Target, a bacterial DJ-1/PfpI family protein (possibly one domain of it): MKKTAVLIYESYCNFEISVALEGLALKNKEIVVFAKRKDLFKSEEGLTVSPDKSIDEIIIDEYDSLLLPGATDIRSAIEDKDILNFIKNLKIK

Starting antibody Fv: VH: QVQLVESGGGVVQPGRSLRLSCAASGFTFDDYFMHWVRQAPGKGLEWVAIILADVDVTYYADSVKGRFTISRDNSKNTLHLQMNSLRAEDTAIYYCAREDFSLTLLTYDDDMEVWGQGTTVTVSS VL: QSVLTQPPSVSEAPRQRVTISCSGSSSNIGRYNVNWYQQFPGKAPKLLIYYNDDRPSGVSDRFSGSKSGTSASLAISGLQSEDEAYYYCAALDSSTAADVFGGGTKLTVL

In silico complex, binder last:
């Protein structure tokens, strides 16, 4: 079973992905949290979250899904070409 | 119908400049990243430059860095390529192309990648 | 030389199957998805395959893509004279942060 990639960024909305994360956990799906860099990020709700990997470390063929926080935040995130390339190169199912 | 039309090609001597334009219609131009891709006579495709939707972020192939500038005017739905210090190896057909990944769908658009028909640049002495 | 290596030409008889190879590296095909483009002489390129093996609507299922390791392959079955064109593979390359293209393969239908 391939993994699910989760993308986080500064001020991402944790609430928007929380139900999906629980569903993945109930199915024993492996998740890997990615961010632009291996820094600490603050969610919109004030949670401090550490990613597992930077987006530079992805091997696309290990993943079959991408979990993105919030549609409203995505437009500003994709102004970073590296974030756009990350999203663009994962097959969203 | 989605359409891209390039203009501004011509014959110039080495060291001179040209400015290419690409007129876009039939889609929400502001939402798409735009590319320039070139093809030398009898050769394959070579990526040249990309500009992101909000005009401030651009990337270039190493072969054109410092000489070429990509820009866009969202009010006129127009993409530009300013080509300075032209060299013989810049001789090619230049295509403008819309980014084939849809920001709205978060996947590749089935209406697919849009390319113009190209404008020819010849650099010779 | 192109970062992605393709044979310069391939040929095959009508109704047969042909494959076109695309060899890359860990900085491109080994990490990212592969697209394929079809280009007829004097025309702009057209997207044929994306995400390694997906077809846009309007592209015949005679065209199929695959990827293994740092290599990709385009297969064309039931060859027709209308398939005569140039075919290019493309992938993102992490070292340049840009798409790179193969050198192109001319397909001749005998």
């Amino acid at each position: 079973m391939k993994k699910t990639a989760v993308l986080i960024y500064e001020s991402y909305c944790n609430f928007e992905i929380s139900v999906a994360l629980e569903g993945l956990a109930l199915k024993n799906k492996e998740i890997v949290v990615f961010a632009k860099r291996k820094d600490l990020f603050k969610s919109e709700e004030g949670l401090t979250v550490s990613p597992d990997k930077s987006i530079d470390e992805i091997i696309i063929d290990e993943y079959d899904s991408l979990l993105l926080p919030g549609a409203t935040d995505i437009r500003s995130a994709i102004e970073d070409k590296d974030i756009l390339n990350f999203i663009k190169n994962l097959k969203i199912k | 119908q989605v359409q891209l039309v390039e203009s501004g090609g011509g014959v110039v001597q080495p060291g001179r400049s040209l400015r290419l334009s690409c007129a876009a219609s039939g889609f929400t131009f502001d939402d798409y990243f735009m590319h320039w891709v070139r093809q030398a006579p009898g050769k394959g495709l070579e990526w040249v430059a990309i500009i992101l939707a909000d005009v401030d972020v651009t990337y270039y192939a190493d072969s054109v860095k410092g000489r070429f500038t990509i820009s866009r005017d969202n009010s006129k739905n127009t993409l530009h390529l300013q080509m300075n210090s032209l060299r013989a190896e810049d001789t090619a057909i230049y295509y403008c192309a819309r980014e084939d990944f849809s920001l709205t769908l978060l996947t590749y658009d089935d209406d697919m990648e849009v390319w113009g028909q190209g404008t020819t640049v010849t650099v010779s002495s | 030389q192109s970062v992605l290596t393709q044979p310069p030409s391939v040929s095959e008889a009508p109704r047969q199957r042909v494959t076109i190879s695309c060899s890359g590296s860990s900085s491109n095909i080994g990490r990212y998805n592969v697209n394929w483009y079809q280009q007829f002489p004097g025309k702009a390129p057209k997207l044929l395959i994306y995400y390694n093996d997906d077809r846009p609507s309007g592209v015949s299922d005679r065209f199929s893509g695959s990827k293994s390791g740092t290599s990709a392959s385009l297969a064309i079955s039931g060859l027709q004279s209308e398939d005569e064109a140039y075919y290019y593979c493309a992938a993102l390359d992490s070292s340049t942060a840009a798409d790179v293209f193969g050198g192109g393969t001319k397909l001749t239908v005998l």

The site centered on the target helix running from Lys81 to Asn89. It extended to Ile78 and Glu79 on one side, and to Lys91 and Asp61 on the other. Binder residues carry the prefix H: or L: and are numbered sequentially along each chain, while target residues have no prefix. All structures and changes in binding described here were computed, and none was measured. Each mutant was compared with the parent sequence, meaning the best design up to that point.

H:Y108F + L:Y32F was predicted to weaken binding. In the parent, H:Tyr108 in CDR-H3 had only grazed Lys88, and L:Tyr32 in CDR-L1 had rested against Asn89. Each mutation removed a hydroxyl and kept the ring. The mutant could not be placed reliably on the target, leaving the cause unclear.

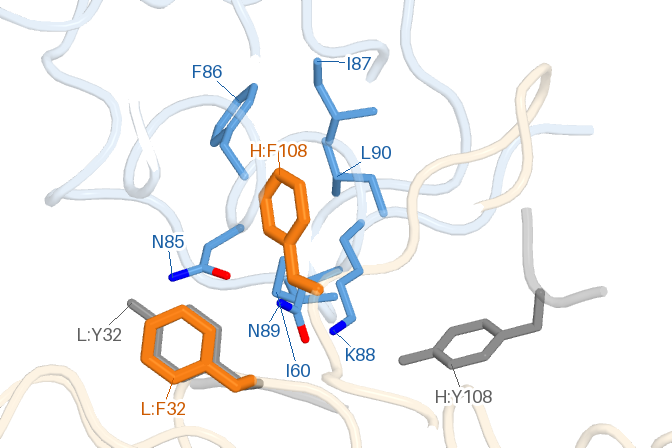
H:Y108F + L:Y32F overlaid on the parent complex near Lys88 and Asn89, with old side chains gray, new ones orange and target residues blue. The close-ups each come from a single predicted structure, whose polar contacts are dashed; the text follows the consensus of the predictions, so the two can differ.

With H:D31W + L:R31F, computed binding went down. H:Asp31 had been at the edge of Arg75, and L:Arg31 had brushed Asp56, Ile58 and Ile60. No dependable pose emerged. Both charged residues had been near an opposite charge, which their aromatic replacements may have been unable to complement.

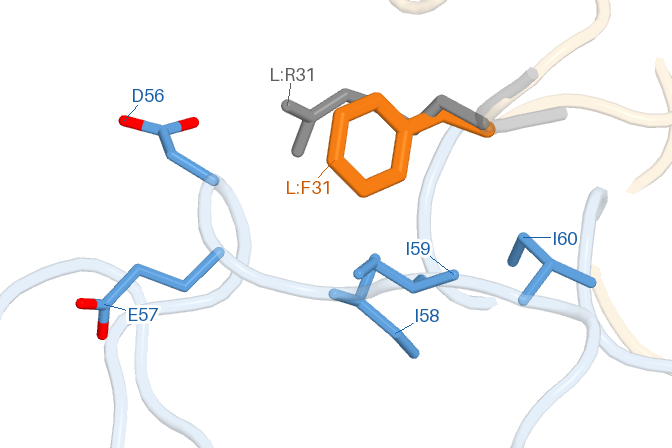
L:R31F overlaid on the parent complex beside Asp56 through Ile60.

L:Y51W + L:L92I was favored by the calculation. In CDR-L2, L:Tyr51 had hydrogen-bonded to the Lys88 backbone and leaned on Lys91. Tryptophan gave up that bond but lay across Asn89, Leu90 and Lys91, suggesting that a broader ring suited the end of the helix. L:Ile92 in CDR-L3 touched Asn85, as leucine had. Elsewhere, L:Arg31 settled against Ile58, L:Asn52 hydrogen-bonded to Asp61, and L:Lys67 pressed closer to Asp61. Both mutations were carried forward.

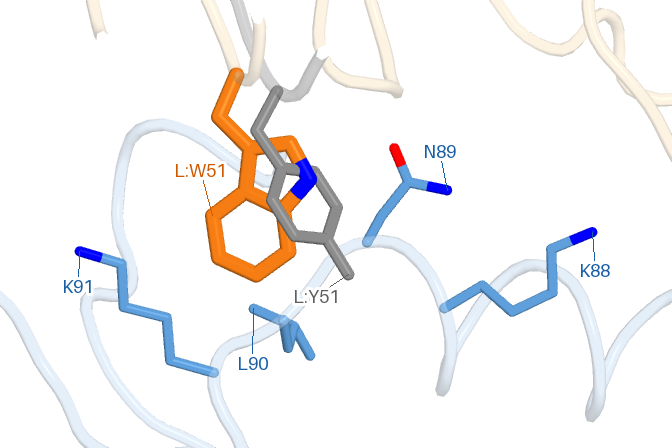
L:Y51W beside Lys88, Asn89, Leu90 and Lys91.

H:Y59A + H:L106V was predicted to weaken binding greatly. H:Tyr59 in CDR-H2 had hydrogen-bonded to the backbone of Ile78 and Glu79 while lying against Lys81. H:Leu106 in CDR-H3 had covered Ala71 and Ile74. The mutant had no reliable pose, and shortening either side chain could have left a gap.

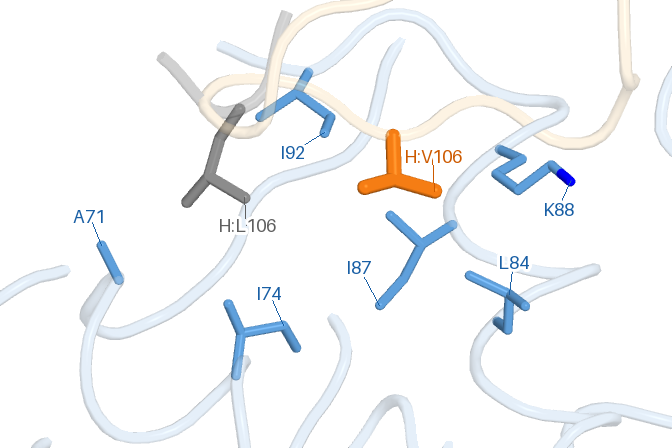
H:L106V overlaid on the parent complex near Ala71, Ile74 and Ile87.

Computed binding fell sharply with H:F33Y + L:R31L. H:Phe33 in CDR-H1 had sat against Leu84 and Lys88. L:Arg31 had contacted Asp56 and Ile58 and made hydrogen bonds to the backbone of Asp56 and Ile60. The complex could not be modelled with confidence. A hydroxyl may have fitted poorly beside Leu84, and leucine lacked the polar reach of arginine.

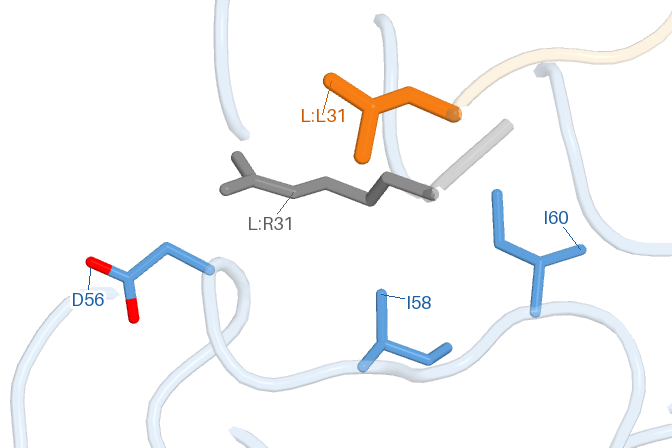
L:R31L with Asp56, Ile58 and Ile60.

The calculation strongly favored H:D110G + L:G30R. Position H:110 in CDR-H3 had no lasting target contact before or after. L:Gly30 in CDR-L1 had only skimmed Ile59, whereas arginine lay against it and formed a main-chain hydrogen bond with Ile60. The contact of H:Leu106 with Ala71 and the bond from L:Asn52 to Asp61 were lost.

The long arginine side chain plausibly supplied both a surface for Ile59 and a positive charge near an acidic stretch. Glycine at H:110 might also have helped by altering its loop, so the gain could not be divided between them. This mutant became the parent sequence.

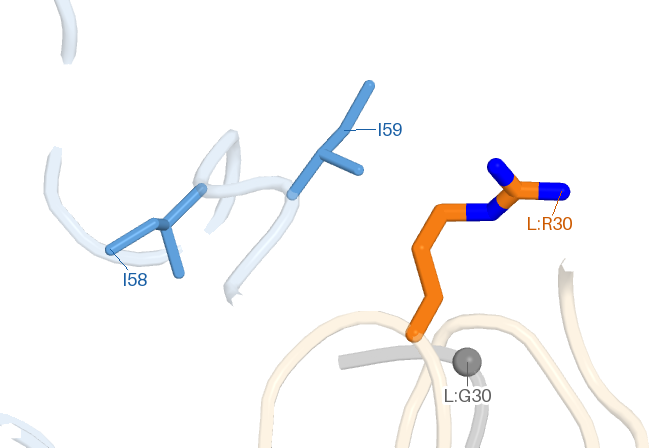
L:G30R beside Ile58 and Ile59.

H:L103W + H:Y108D was disfavored by the calculation. H:Leu103 in CDR-H3 had contacted Ile74, and tryptophan reached Ile78 and Ile87 as well. H:Asp108 lost the faint contact that tyrosine had made with Lys88. Wider hydrophobic coverage thus did not secure a predicted gain, perhaps because of crowding or the added charge.

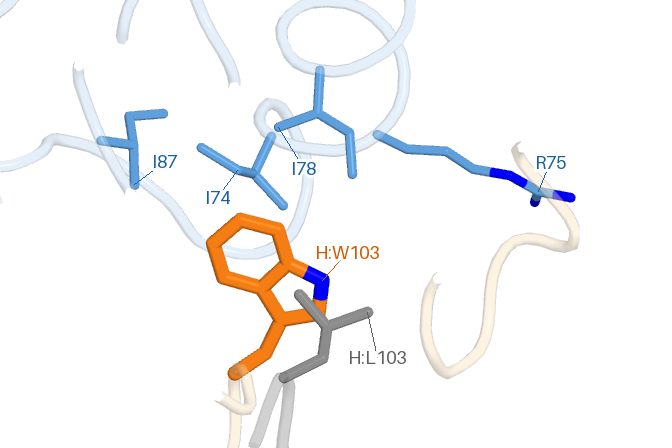
H:L103W among Ile74, Arg75, Ile78 and Ile87.

For H:Y59S + H:L106I, the prediction was much weaker binding. In this parent, H:Tyr59 had bonded to the backbone of Ile78, Glu79 and Lys81 and rested on Lys81 and Leu84. H:Leu106 had touched the target's Ile92. No trustworthy pose was found. Serine retained a hydroxyl but was probably too short to stand in for tyrosine, and isoleucine changed the branching at H:106.

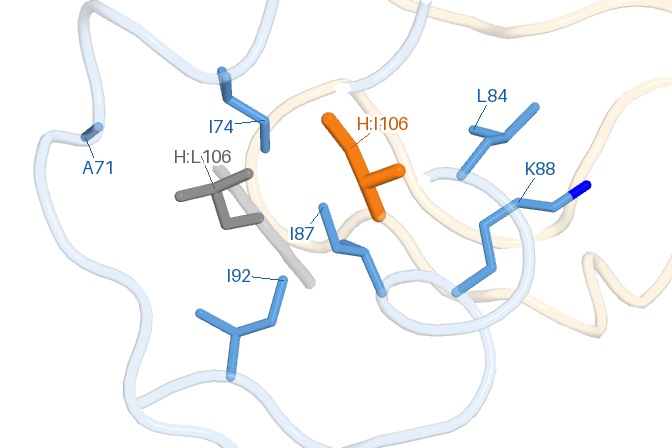
H:L106I overlaid on the parent complex near the target's Ile74, Ile87 and Ile92.

L:Y32H + L:S94D sent computed binding far down. L:Tyr32 had lain against Asn85 and Asn89, and L:Ser94 in CDR-L3 had hydrogen-bonded through its backbone to Lys81. The mutant adopted a different pose, with histidine touching and bonding to Glu79 and aspartate making no persistent contact. The new bond therefore belonged to a rearranged interface and was no simple addition to the old one.

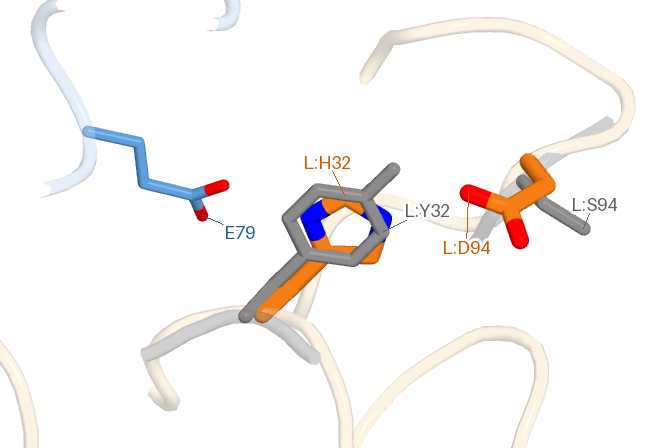
L:Y32H + L:S94D with Glu79, the parent binder overlaid on the mutant's pose.

H:Y59L + L:A97L was heavily disfavored. Leucine at H:59 still touched Lys81, but lost Leu84 and all of tyrosine's hydrogen bonds to the target backbone. In CDR-L3, L:Leu97 kept alanine's contact with Lys81 and added Asp82, while its backbone hydrogen bond moved from Lys88 to Asn85. Other contacts shifted, with H:Phe101 gaining Lys88 as H:Phe33 lost it. The missing tyrosine bonds offered a likely explanation, although extra bulk at L:97 could have contributed.

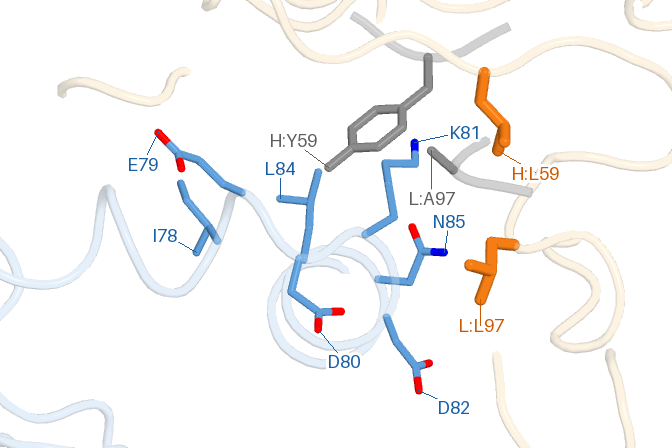
H:Y59L + L:A97L along Ile78 through Asp82, Leu84 and Asn85.

H:E113D + L:W51Y was predicted to weaken binding considerably. Neither acid at H:113 in CDR-H3 engaged the target steadily. The restored L:Tyr51 bonded to the Leu90 backbone and touched Lys91, but no longer covered Asn89 and Leu90. H:Phe33 and H:Glu99 also lost their packing against Lys88. This supported a preference for the broader ring, though an indirect effect of H:Asp113 remained possible.

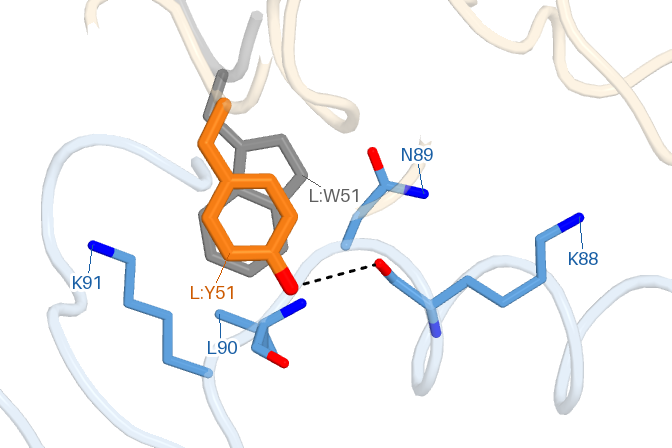
L:W51Y with Lys88 through Lys91.

Computed binding dropped steeply for H:L103Y + L:Y32D, which yielded no credible pose. H:Leu103 had contacted Ile74, and L:Tyr32 had covered Asn85 and Asn89. Introducing a hydroxyl near a hydrophobic patch could have been costly, as could replacing a flat ring with a short, charged side chain.

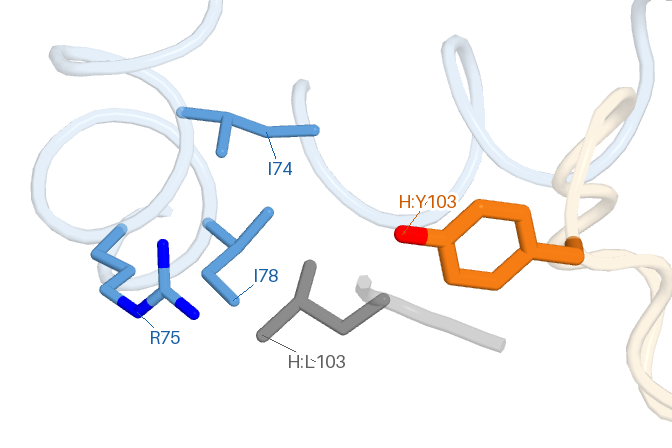
H:L103Y overlaid on the parent complex near Ile74, Arg75 and Ile78.

H:D54V + L:Y32F was predicted to strengthen binding. H:Asp54 in CDR-H2 had formed a salt bridge with Arg75, and valine rested against that arginine instead. L:Phe32 kept the contacts with Asn85 and Asn89, so the hydroxyl appeared dispensable. H:Tyr59 lost Leu84, H:Phe101 lost the target's Ile92, and L:Arg31 lost its bond to the Asp56 backbone.

The contacts did not readily explain the gain. In the starting design H:Asp54 had been close to the like-charged Glu79, so valine may have relieved a repulsion. L:Y32F had also appeared in the disfavored first mutant, with a different partner and parent, showing how little one pair revealed about either member. Both mutations entered the parent sequence.

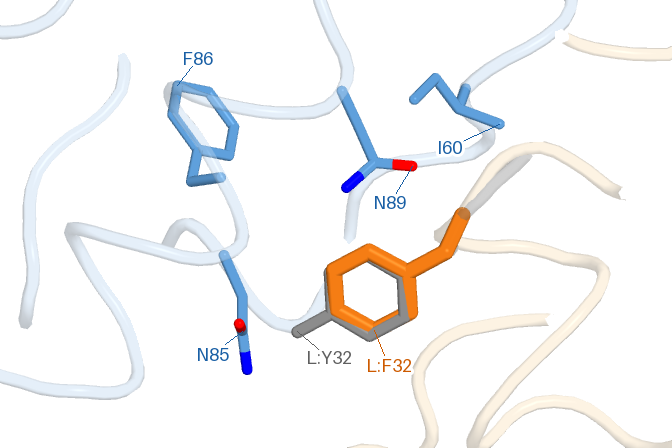
L:Y32F near Ile60, Asn85, Phe86 and Asn89.

The calculation strongly disfavored L:I92E + L:D93Y. L:Ile92 had sat against Asn85, but glutamate only grazed Asn85, Lys88 and Asn89. L:Tyr93, like the aspartate before it, made only marginal contact. L:Phe32 lost Asn85, L:Trp51 lost Asn89, and L:Lys67 no longer lay against Asp61. These CDR-L3 mutations seemed to loosen much of the light-chain interface.

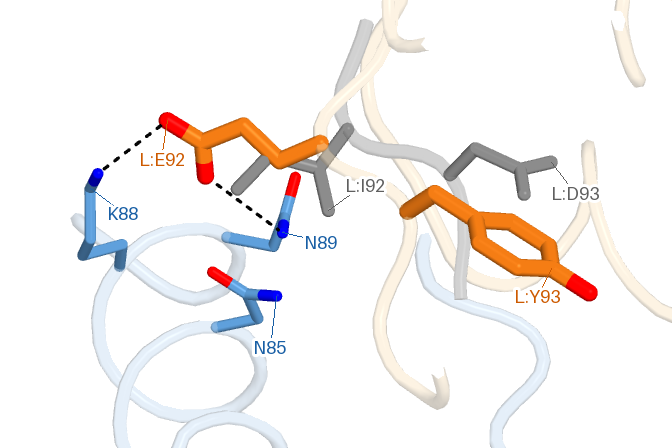
L:I92E + L:D93Y beside Asn85, Lys88 and Asn89.

With H:V57K + L:W51M, computed binding went down by a wide margin. H:Val57 in CDR-H2 had rested on Glu79, while lysine scarcely reached it and formed no salt bridge despite the opposite charge. Methionine at L:51 retained Lys91 but gave up Asn89 and Leu90, again suggesting that tryptophan's breadth mattered. H:Leu52 also lost its contact with Ile78.

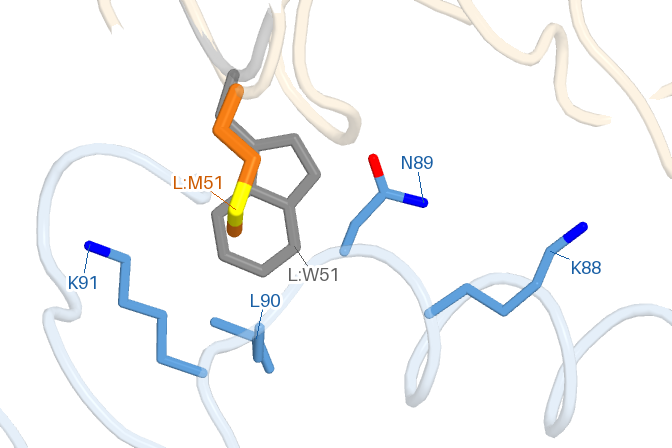
L:W51M with Lys88 through Lys91.

H:F101W + H:Y108L was predicted to weaken binding markedly, and no reliable complex was obtained. H:Phe101 had lain against Lys88, while H:Tyr108 had no sustained target contact in this parent. Tryptophan may have been too large, or the tyrosine may have helped to shape CDR-H3.

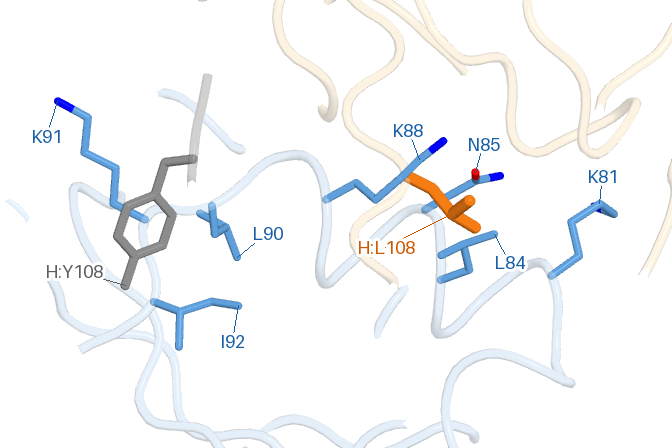
H:Y108L overlaid on the parent complex near Leu84, Asn85 and Lys88.

H:Y59L + H:L103V lowered computed binding greatly. H:Tyr59 had bonded to the backbone of Glu79 and Lys81 and rested on Lys81, and H:Leu103 had contacted Ile78. The mutant's pose was uncertain. Leucine could not supply those side-chain hydrogen bonds, and valine may have fallen short of Ile78.

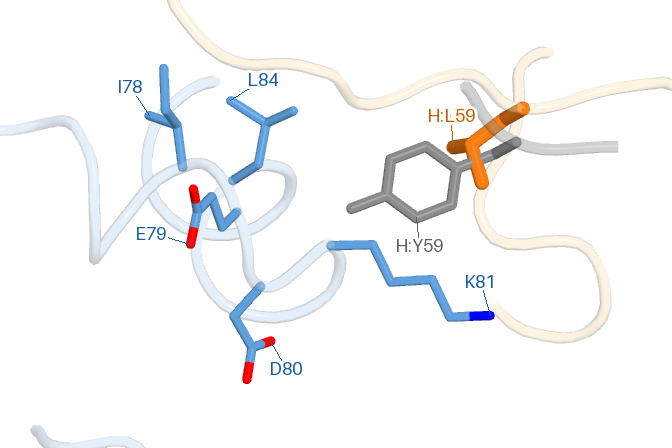
H:Y59L with Ile78 through Lys81 and Leu84.

The best design overall combined H:D54V + H:D110G + L:G30R + L:Y32F + L:Y51W + L:L92I. It was predicted to bind much more strongly than the starting design, and its interface was modelled with confidence.

Final design: VH: QVQLVESGGGVVQPGRSLRLSCAASGFTFDDYFMHWVRQAPGKGLEWVAIILAVVDVTYYADSVKGRFTISRDNSKNTLHLQMNSLRAEDTAIYYCAREDFSLTLLTYDGDMEVWGQGTTVTVSS VL: QSVLTQPPSVSEAPRQRVTISCSGSSSNIRRFNVNWYQQFPGKAPKLLIYWNDDRPSGVSDRFSGSKSGTSASLAISGLQSEDEAYYYCAAIDSSTAADVFGGGTKLTVL

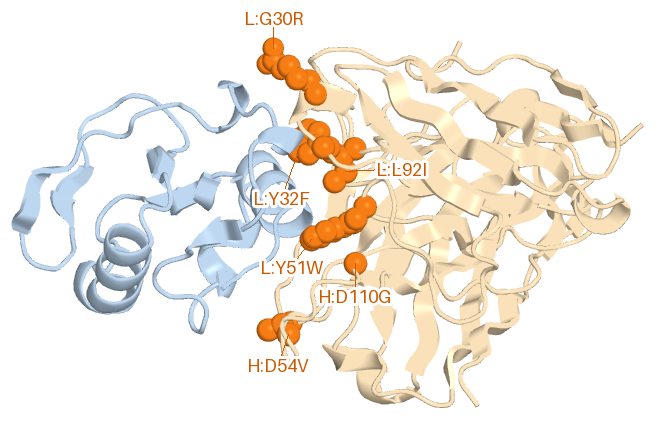
The whole final complex, with the target pale blue, the binder pale orange and side chains that differ from the start shown as orange spheres.

Because mutations came in pairs, the preferences at individual positions remained inferences. On the heavy chain, the predictions favored tyrosine at H:59, with its ring against Lys81 and hydrogen bonds to the nearby target backbone. They favored moderately sized nonpolar residues at H:52 and H:103 for Ile78, and valines at H:54, H:55 and H:57 for Arg75 and Glu79. Lys88 was held between H:Phe33, H:Phe101 and a salt bridge from H:Glu99, with H:Phe33 also covering Leu84.

On the light chain, the predictions favored a broad tryptophan at L:51 across Asn89 through Lys91, a phenyl ring at L:32 over Asn85 and Asn89, and an aliphatic residue at L:92 against Asn85. Long, basic side chains suited the stretch from Asp56 to Asp61, with arginines at L:30 and L:31 and framework L:Lys67 pairing with Asp61. L:Asn33, L:Ser94, L:Thr96 and L:Ala97 added backbone hydrogen bonds along the central helix.

The calculation disfavored mutants that replaced H:Tyr59, H:Leu106, H:Tyr108 or L:Arg31, shrank L:Trp51, resized H:Leu103, enlarged H:Phe33 or H:Phe101, or put acids at L:32, L:92 or L:94. Overall, the predictions favored close-fitting nonpolar surfaces and hydrogen bonds involving the backbone, and an opposite charge nearby was not enough to make a mutation favorable.